An aspartate in a strand of the target, a DUF3224 domain-containing protein, is the most distinctive residue of this site: it is charged, yet the starting antibody Fv meets it with leucines and backbone hydrogen bonds.

Target sequence: MAVTIVSDTTLSTAANTKTSDLVTGQYENVGKGKIILAALSSATGLNVTLSVGGITIINDQPIPWFGTTGTMSLSDNVVTSQSLNGGKVEMFLRNTTGAALTCDYQLMFEPQ

Starting Fv: VH: QVQLQESGPGLVKPSQTLSLTCSFSGFSLTRLLTAVGWIRQPSGKGLEWLAYIYYADYKVYNPSLKSRLTISKDTSKNQVSLKITSVTAADTAVYFCARASFFTLDYWGQGTLVTVSS VL: DIQMTQSTSSLSASVGDRVTITCRASQRIEFLLAWYQQKPGKAVKLLIYYTSILQSGVPSRFSGSGSGTDYTLTISSLQQEDFATYFCQQYYSYPPTFGQGTKLEIK

Co-folded model of the target and the binder:
Amino acid sequence: MAVTIVSDTTLSTAANTKTSDLVTGQYENVGKGKIILAALSSATGLNVTLSVGGITIINDQPIPWFGTTGTMSLSDNVVTSQSLNGGKVEMFLRNTTGAALTCDYQLMFEPQ
Amino acid sequence: QVQLQESGPGLVKPSQTLSLTCSFSGFSLTRLLTAVGWIRQPSGKGLEWLAYIYYADYKVYNPSLKSRLTISKDTSKNQVSLKITSVTAADTAVYFCARASFFTLDYWGQGTLVTVSS
Amino acid sequence: DIQMTQSTSSLSASVGDRVTITCRASQRIEFLLAWYQQKPGKAVKLLIYYTSILQSGVPSRFSGSGSGTDYTLTISSLQQEDFATYFCQQYYSYPPTFGQGTKLEIK
Repeated sequence: MAVTIVSDTTLSTAANTKTSDLVTGQYENVGKGKIILAALSSATGLNVTLSVGGITIINDQPIPWFGTTGTMSLSDNVVTSQSLNGGKVEMFLRNTTGAALTCDYQLMFEPQ
Repeated sequence: QVQLQESGPGLVKPSQTLSLTCSFSGFSLTRLLTAVGWIRQPSGKGLEWLAYIYYADYKVYNPSLKSRLTISKDTSKNQVSLKITSVTAADTAVYFCARASFFTLDYWGQGTLVTVSS
Repeated sequence: DIQMTQSTSSLSASVGDRVTITCRASQRIEFLLAWYQQKPGKAVKLLIYYTSILQSGVPSRFSGSGSGTDYTLTISSLQQEDFATYFCQQYYSYPPTFGQGTKLEIK
């Protein structure tokens, strides 16, 4: 059964700032299983880094956003990876822009 | 508790505009990944997605119907509306509104039947 | 548009049976598949999303699996309340599309 590791809506990340680790609470260490991240940014320029047990799954990659054209692929907003041996889950957001950005995200874990 | 309810005209004549309203409670359309959508089901047939509207007023329409569809919201009233222009008998269906959360339809209304007949 | 095909339109089973419902996509959908339950007079219910993740409040007798173009919903021990129509849905690309449904009837 899947559990939510961490979730937030309208998390604001200040201009030119990297957050501290967003993963806290009882699920910050996981066993073998699947990691699932769903996320959307308010505008371009917010990046995510995700690691499990010291293994980087997402390395400072852009979070998708609604563009001015209104086009978005559904598959762009969901990232999955297998947690091979488990360990500590860490997630960071980095705002590369001169304006505050907001994000909706849900990080889930499905045990093997 | 999340609830959605459709209201519509019941009967619409061919060539007229079909107008539907979704009234919802238990959530606000204030989250980036939350949308309200419209799905229809003709009698004895499958489900057809029509449109989503998100908080940021981002709208996505079924391409096969895009020229005839308009989705809009009134966030102060927790309402989403759908208009379908130039209706024909092929538009006869049960119309559902639903909440999309992270791209899946996690809460649905009961549906409202709309019949297009002269 | 991605076509979703449920090859079985109707399936008869008894309480306690293990039931499998299949769904095939016209192209790979990278696990972005949901299952819904529809009963007459009731709101449609999300059961499973991302192929295998149970929605909150869904009994553990429901499970999903699949990859590529072929996906399944399994009910491990059928209960009286499980008689309904089941739809798969891809949400890989716009427009999201549904299978035509599989009606599960009591034998």

All structures and binding outcomes here are computed predictions, not measurements. Numbering runs sequentially along each chain rather than following an antibody scheme. Binder residues are marked heavy or light, and all others belong to the target.

That aspartate is Asp104, and heavy Leu32 and heavy Leu33 lie against it and Leu40. Heavy Phe102 covers Ala38, Tyr105 and Gln106, while tyrosines in CDR-H2 meet Phe66. The light chain reaches from Leu74 and Ser75 across to Ile36 and Met108.

Glutamate in place of light Ser93 presumably leaves binding on par with the starting design, which remains the working design. Either side chain only grazes Leu74 from CDR-L3, so the added charge has no evident partner.

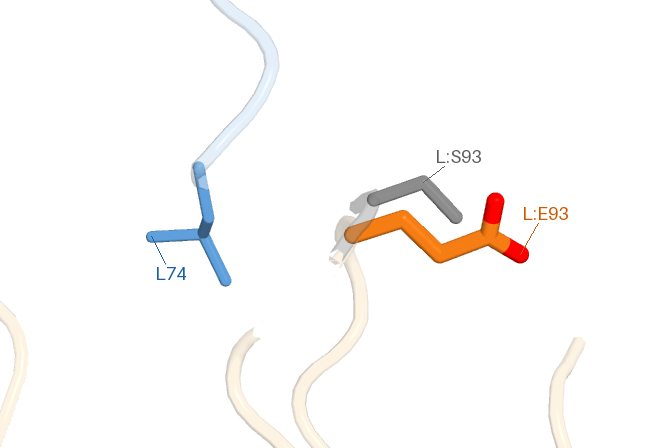
Glutamate in place of light Ser93 beside Leu74, with the old side chain gray, the new one orange and target residues blue. Only one of the repeated predictions is pictured each time, with dashes for its possible hydrogen bonds; only those that persist from model to model count as bonds in the text.

A candidate carrying alanine in place of heavy Leu33 and serine in place of both heavy Phe102 and light Tyr92 is predicted to bind far worse than the working design. The original residues cover Ala39 and Leu40, Ala38 and Tyr105, and Ser75, respectively. With the small replacements, the binder cannot be placed reliably. Lost nonpolar surface is a likely cause, though no single position can be blamed.

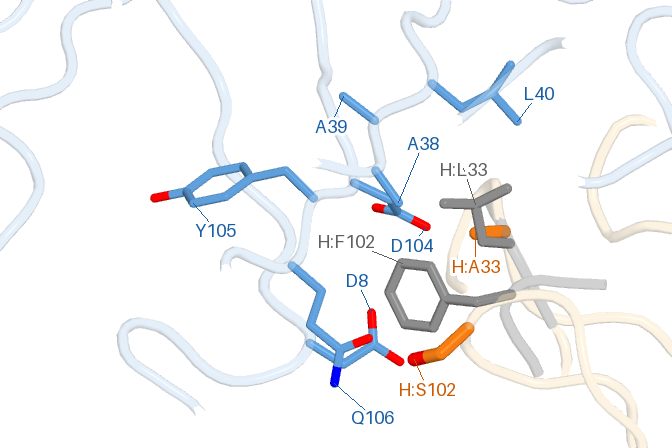
Alanine in place of heavy Leu33 and serine in place of heavy Phe102, with Ala38, Leu40, Asp104 and Tyr105.

With phenylalanine in place of heavy Leu33 and leucine in place of both heavy Phe102 and light Tyr92, predicted binding weakens. Heavy Phe33 spreads onto Ala38 and Tyr105, but heavy Leu102 gives up those residues and keeps only Gln106. Light Leu92 still holds Ser75, while the hydrogen bond from light Ser52 to Glu110 disappears. Simply keeping these positions hydrophobic seems insufficient.

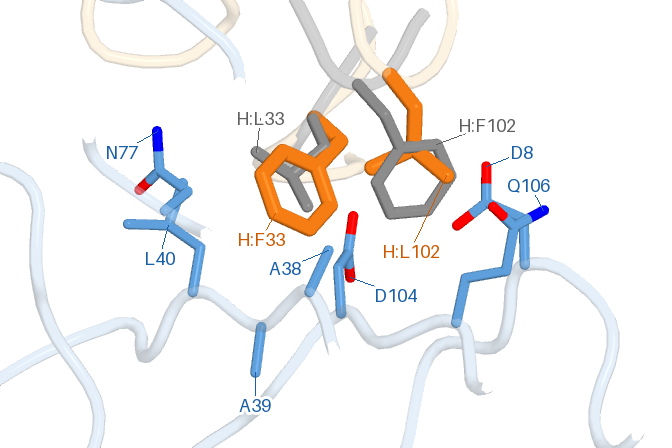
Phenylalanine in place of heavy Leu33 and leucine in place of heavy Phe102, with Ala38, Leu40, Asp104 and Gln106.

With tyrosine in place of heavy Val60 and glutamate in place of heavy Phe103, the binder is expected to bind more tightly. The valine in CDR-H2 has no lasting contact, whereas the longer tyrosine reaches Phe66 and Met72, both good partners for a ring. In CDR-H3, the glutamate keeps Leu74, adds Met72 and hydrogen-bonds to Asn77, which phenylalanine only rests against. Either replacement could account for the gain, and both enter the working design.

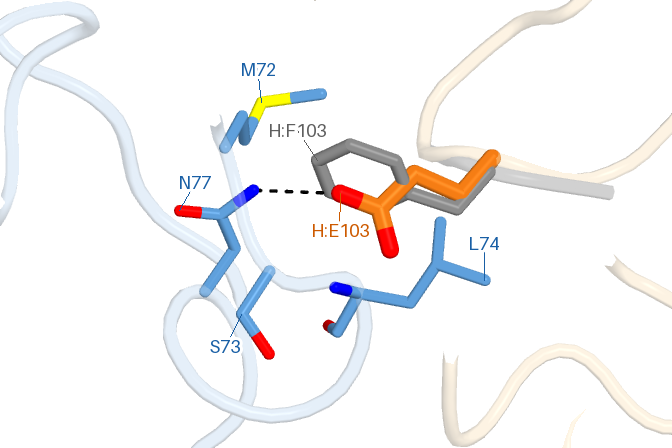
Glutamate in place of heavy Phe103, with Met72, Ser73, Leu74 and Asn77.

After phenylalanine alone goes in place of heavy Leu33, the computed affinity is about the same. The ring keeps Ala39, Leu40 and the backbone hydrogen bond to Asp104, and extends to Leu74 and Asn77. There is apparently room for it, but touching more surface brings no clear benefit, so leucine stays.

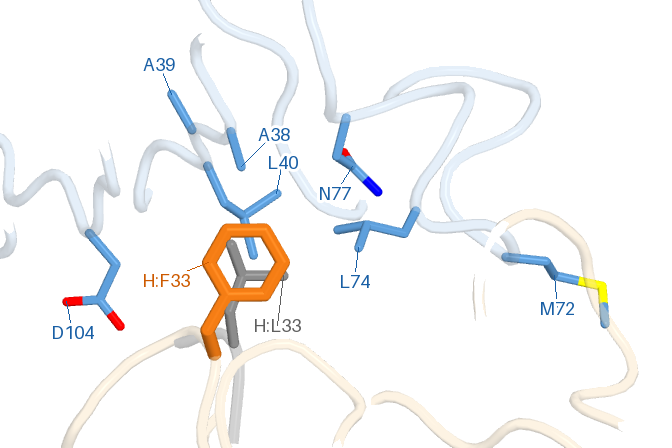
Phenylalanine in place of heavy Leu33, with Ala39, Leu40, Leu74, Asn77 and Asp104.

Aspartate in place of light Tyr91 makes the binder far inferior to the working design in predicted binding. The tyrosine only brushes Leu74 and Ser75, while the aspartate sits against Leu74, where a carboxylate probably pays to shed its water. Heavy Phe102 also loses Asp104 and light Phe31 loses Ile36, suggesting that the tyrosine helps support the surrounding loops.

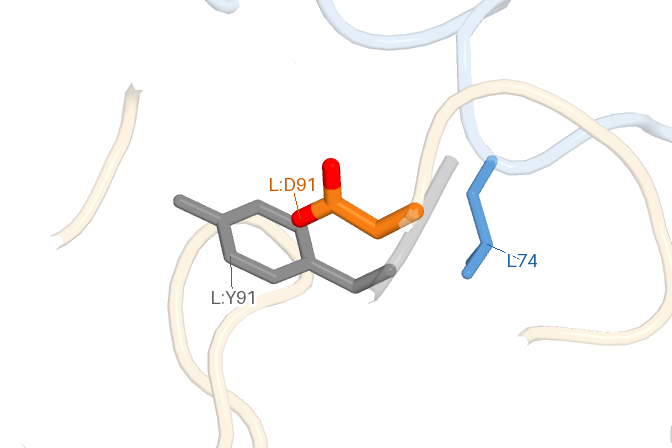
Aspartate in place of light Tyr91, beside Leu74.

A candidate with histidine in place of heavy Tyr60, tyrosine in place of heavy Glu103 and lysine in place of light Tyr92 underperforms the working design in modelled binding. The histidine loses Phe66 and scarcely reaches Met72. The lysine trades its hold on Ser75 for a backbone hydrogen bond to Ser73. Heavy Tyr103 preserves the glutamate's contacts, so the other replacements are likelier causes, though neither is isolated.

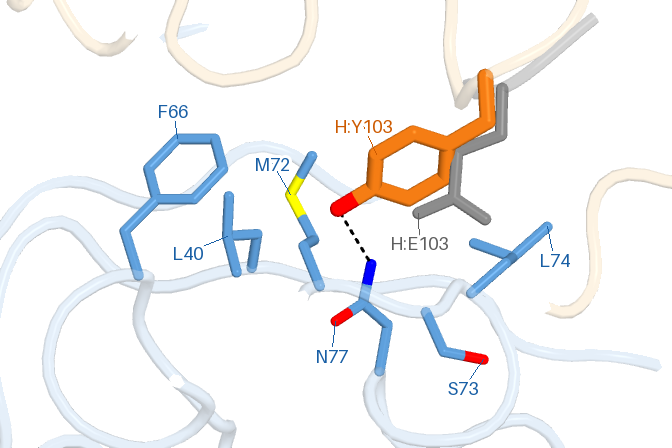
Tyrosine in place of heavy Glu103, with Met72, Leu74 and Asn77.

When phenylalanine goes in place of heavy Tyr58 and valine in place of light Ile53, binding is expected to weaken sharply. The phenylalanine keeps Phe66 and adds Gly67, while the shorter valine in CDR-L2 shifts from Met108 to Val3. Heavy Tyr60 and light Tyr94 both lose Met72, and light Phe31 loses Ile36. These conservative trims may together alter how the whole Fv sits.

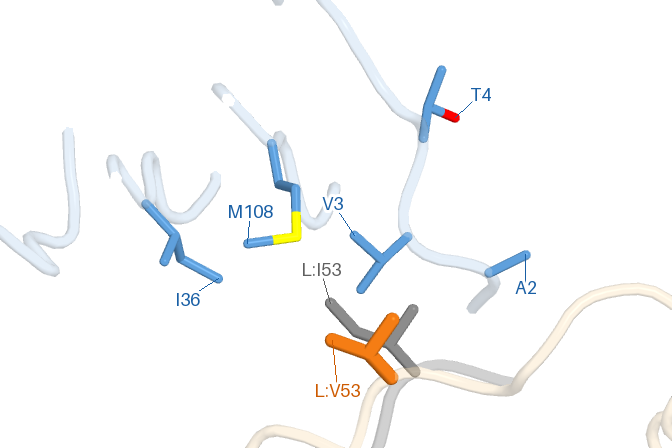
Valine in place of light Ile53, with Ala2, Val3, Ile36 and Met108.

With lysine in place of heavy Leu33 and leucine in place of light Tyr94, the binder is expected to bind much less tightly. The original leucine lies on Ala39 and Leu40 and the tyrosine on Met72 and Leu74, but this candidate finds no dependable binding orientation. A charge on that nonpolar patch could be costly despite nearby Asp104, and so could losing the ring.

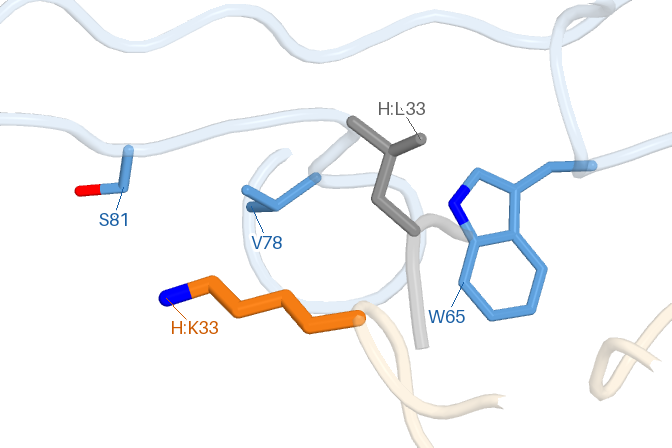
Lysine in place of heavy Leu33, with the old binder laid onto the new pose and Trp65, Val78 and Ser81 drawn.

After lysine goes in place of heavy Thr104, the predicted affinity is higher. The threonine in CDR-H3 makes no consistent contact, and the lysine only skims Gln106 without forming a salt bridge. The contacts do not explain this gain. Heavy Lys104 joins the working design.

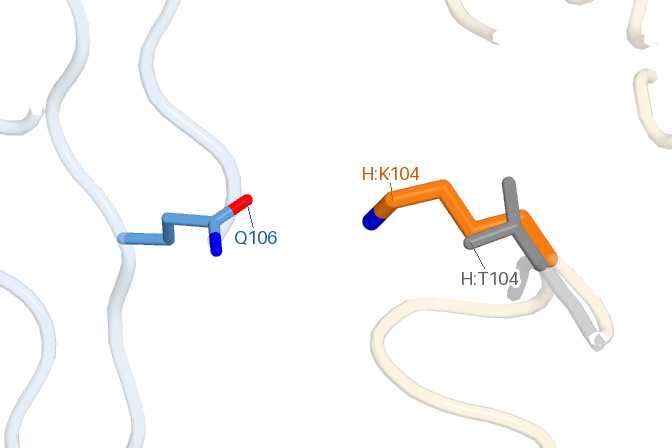
Lysine in place of heavy Thr104, near Gln106.

Tryptophan in place of heavy Tyr60, together with methionine in place of light Ile53, leaves predicted binding inferior to that of the working design. The tryptophan retains Phe66 and Met72 and adds Thr71, while the methionine retains Met108 and exchanges Val3 for Ala2. Nothing there clearly explains the loss, although a bulkier ring or a more flexible side chain might fit less comfortably.

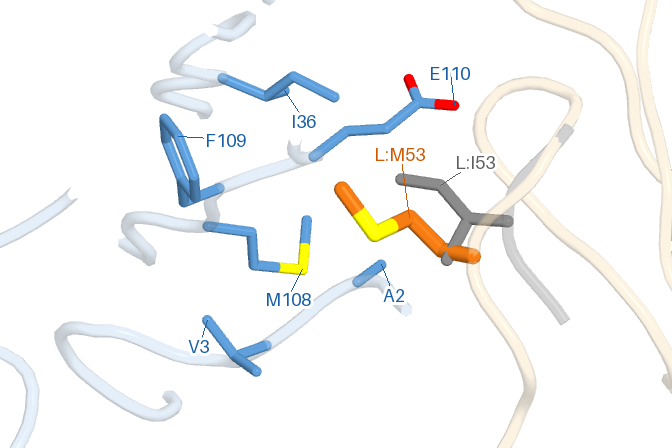
Methionine in place of light Ile53, with Ala2, Val3, Met108 and Glu110.

Carrying tyrosine in place of heavy Glu103 and leucine in place of light Tyr92, the binder falls short of the working design in computed binding. In the current model the glutamate contacts only Leu74, and its replacement adds a hydrogen bond to Asn77. The leucine stays on Ser75 and gains backbone hydrogen bonds to Leu74 and Ser75. The drop is therefore unexplained, a reminder that extra hydrogen bonds need not help.

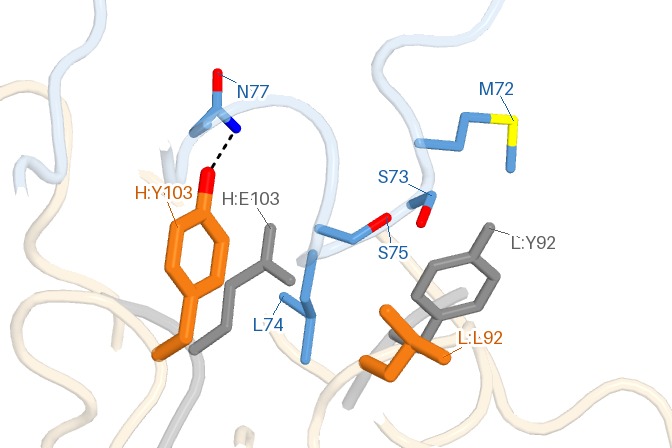
Tyrosine in place of heavy Glu103 and leucine in place of light Tyr92, with Ser73, Leu74, Ser75 and Asn77.

When phenylalanine goes in place of heavy Leu33 and serine in place of heavy Glu103, binding is predicted to stay roughly unchanged. The ring again reaches Asn77, while the short serine nearly lets go of Leu74. The glutamate thus seems dispensable, at least alongside the larger ring. Neither replacement is kept.

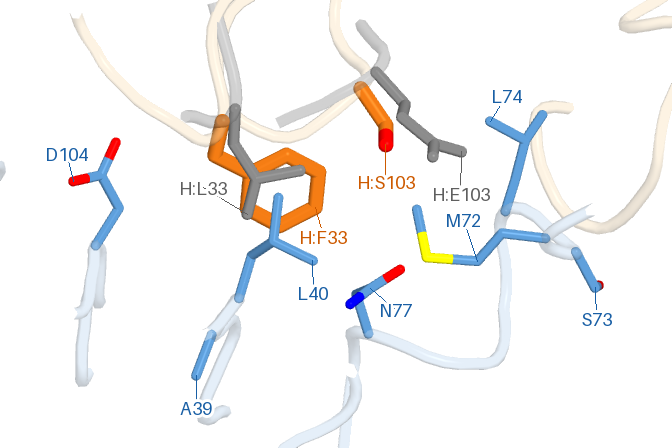
Phenylalanine in place of heavy Leu33 and serine in place of heavy Glu103, with Leu40, Leu74, Asn77 and Asp104.

With tyrosine in place of heavy Arg31 and alanine in place of heavy Leu32, the binder is expected to bind far less tightly. In the working design, the arginine forms salt bridges with Asp8 and Asp104, and the leucine covers Leu40, Ser41, Ser42 and Asp104. No trustworthy complex emerges without them, plausibly because CDR-H1 loses charge pairing and packing at once.

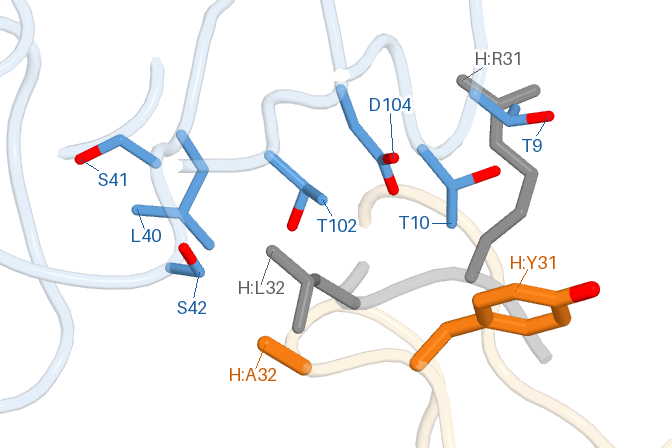
Tyrosine in place of heavy Arg31 and alanine in place of heavy Leu32, with Thr9, Leu40, Ser42 and Asp104.

After leucine goes in place of heavy Tyr55 and tyrosine in place of both heavy Ala56 and heavy Phe102, the computed affinity is higher. Heavy Tyr102 keeps the phenylalanine's packing and adds hydrogen bonds to Asp104 and the backbone of Tyr105. Heavy Leu55 merely brushes Phe66, and heavy Tyr56, like both original CDR-H2 residues, makes no lasting contact. The new hydroxyl at heavy position 102 is an attractive explanation, but it is not tested alone. All three replacements carry forward, although heavy Arg31 loses its bridge to Asp8 and heavy Tyr60 loses Met72.

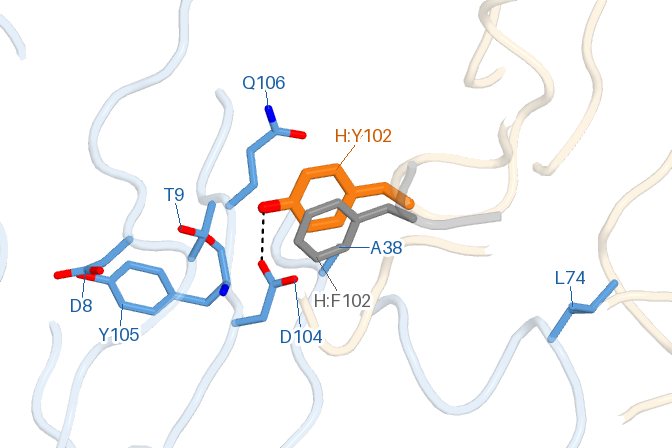
Tyrosine in place of heavy Phe102, with Ala38, Asp104, Tyr105 and Gln106.

Glycine in place of heavy Ala35, with serine in place of heavy Glu103, makes predicted binding far inferior to that of the working design. The serine keeps Leu74 but loses Asn77, and heavy Tyr102 loses its hydrogen bonds to Asp104 and Tyr105. Neither residue at heavy position 35 steadily touches the target. Since the serine is tolerated in an earlier candidate, the glycine may be loosening support for the loops, or the glutamate may matter more in this setting.

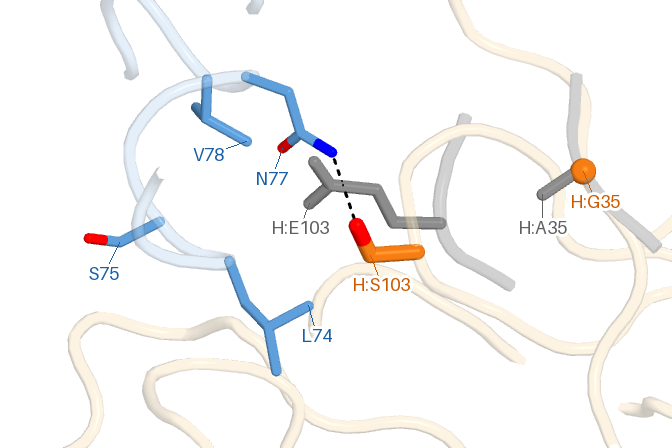
Glycine in place of heavy Ala35 and serine in place of heavy Glu103, with Leu74, Ser75, Asn77 and Val78.

The best design overall carries Leu55, Tyr56, Tyr60, Tyr102, Glu103 and Lys104 in the heavy chain, with the light chain unchanged. Its interface is modelled with confidence, and it is predicted to bind far better than the start.

Final Fv: VH: QVQLQESGPGLVKPSQTLSLTCSFSGFSLTRLLTAVGWIRQPSGKGLEWLAYIYLYDYKYYNPSLKSRLTISKDTSKNQVSLKITSVTAADTAVYFCARASYEKLDYWGQGTLVTVSS VL: DIQMTQSTSSLSASVGDRVTITCRASQRIEFLLAWYQQKPGKAVKLLIYYTSILQSGVPSRFSGSGSGTDYTLTISSLQQEDFATYFCQQYYSYPPTFGQGTKLEIK

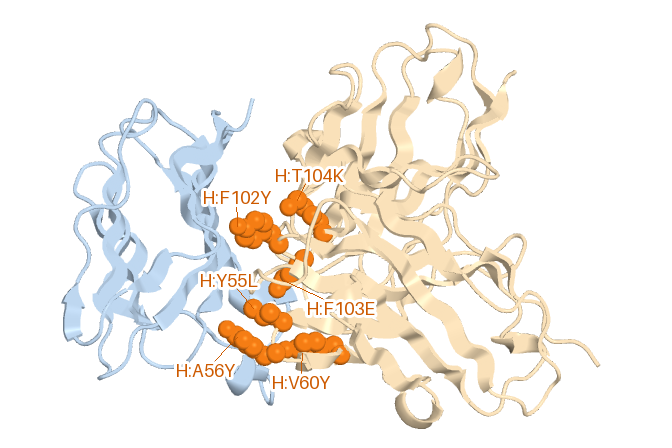
The whole final complex, with the target pale blue, the binder pale orange and side chains that differ from the start as orange spheres.

On the strands around Asp104, the predictions favor nonpolar packing combined with polar partners for the aspartate. That means heavy Arg31 for charge pairing, heavy Leu32 on Leu40, leucine or phenylalanine at heavy position 33, and an aromatic ring at heavy position 102, where tyrosine can also form hydrogen bonds. Around Phe66, Leu74, Ser75 and Asn77, they favor designs with heavy Tyr54, heavy Tyr58, heavy Glu103, light Tyr92 and light Tyr94, while light Ile53 covers Met108. Heavy Lys104 and light Tyr91 are preferred despite little direct contact. Heavy Tyr60 belongs to a favorable pair, though it is not among the final model's main contacts.

The predictions argue against aspartate at light position 91 and against shrinking several central side chains together. With less certainty, because these replacements come only in combinations, they also discourage lysine at heavy position 33, glycine at heavy position 35, and giving up light Ile53 or light Tyr92.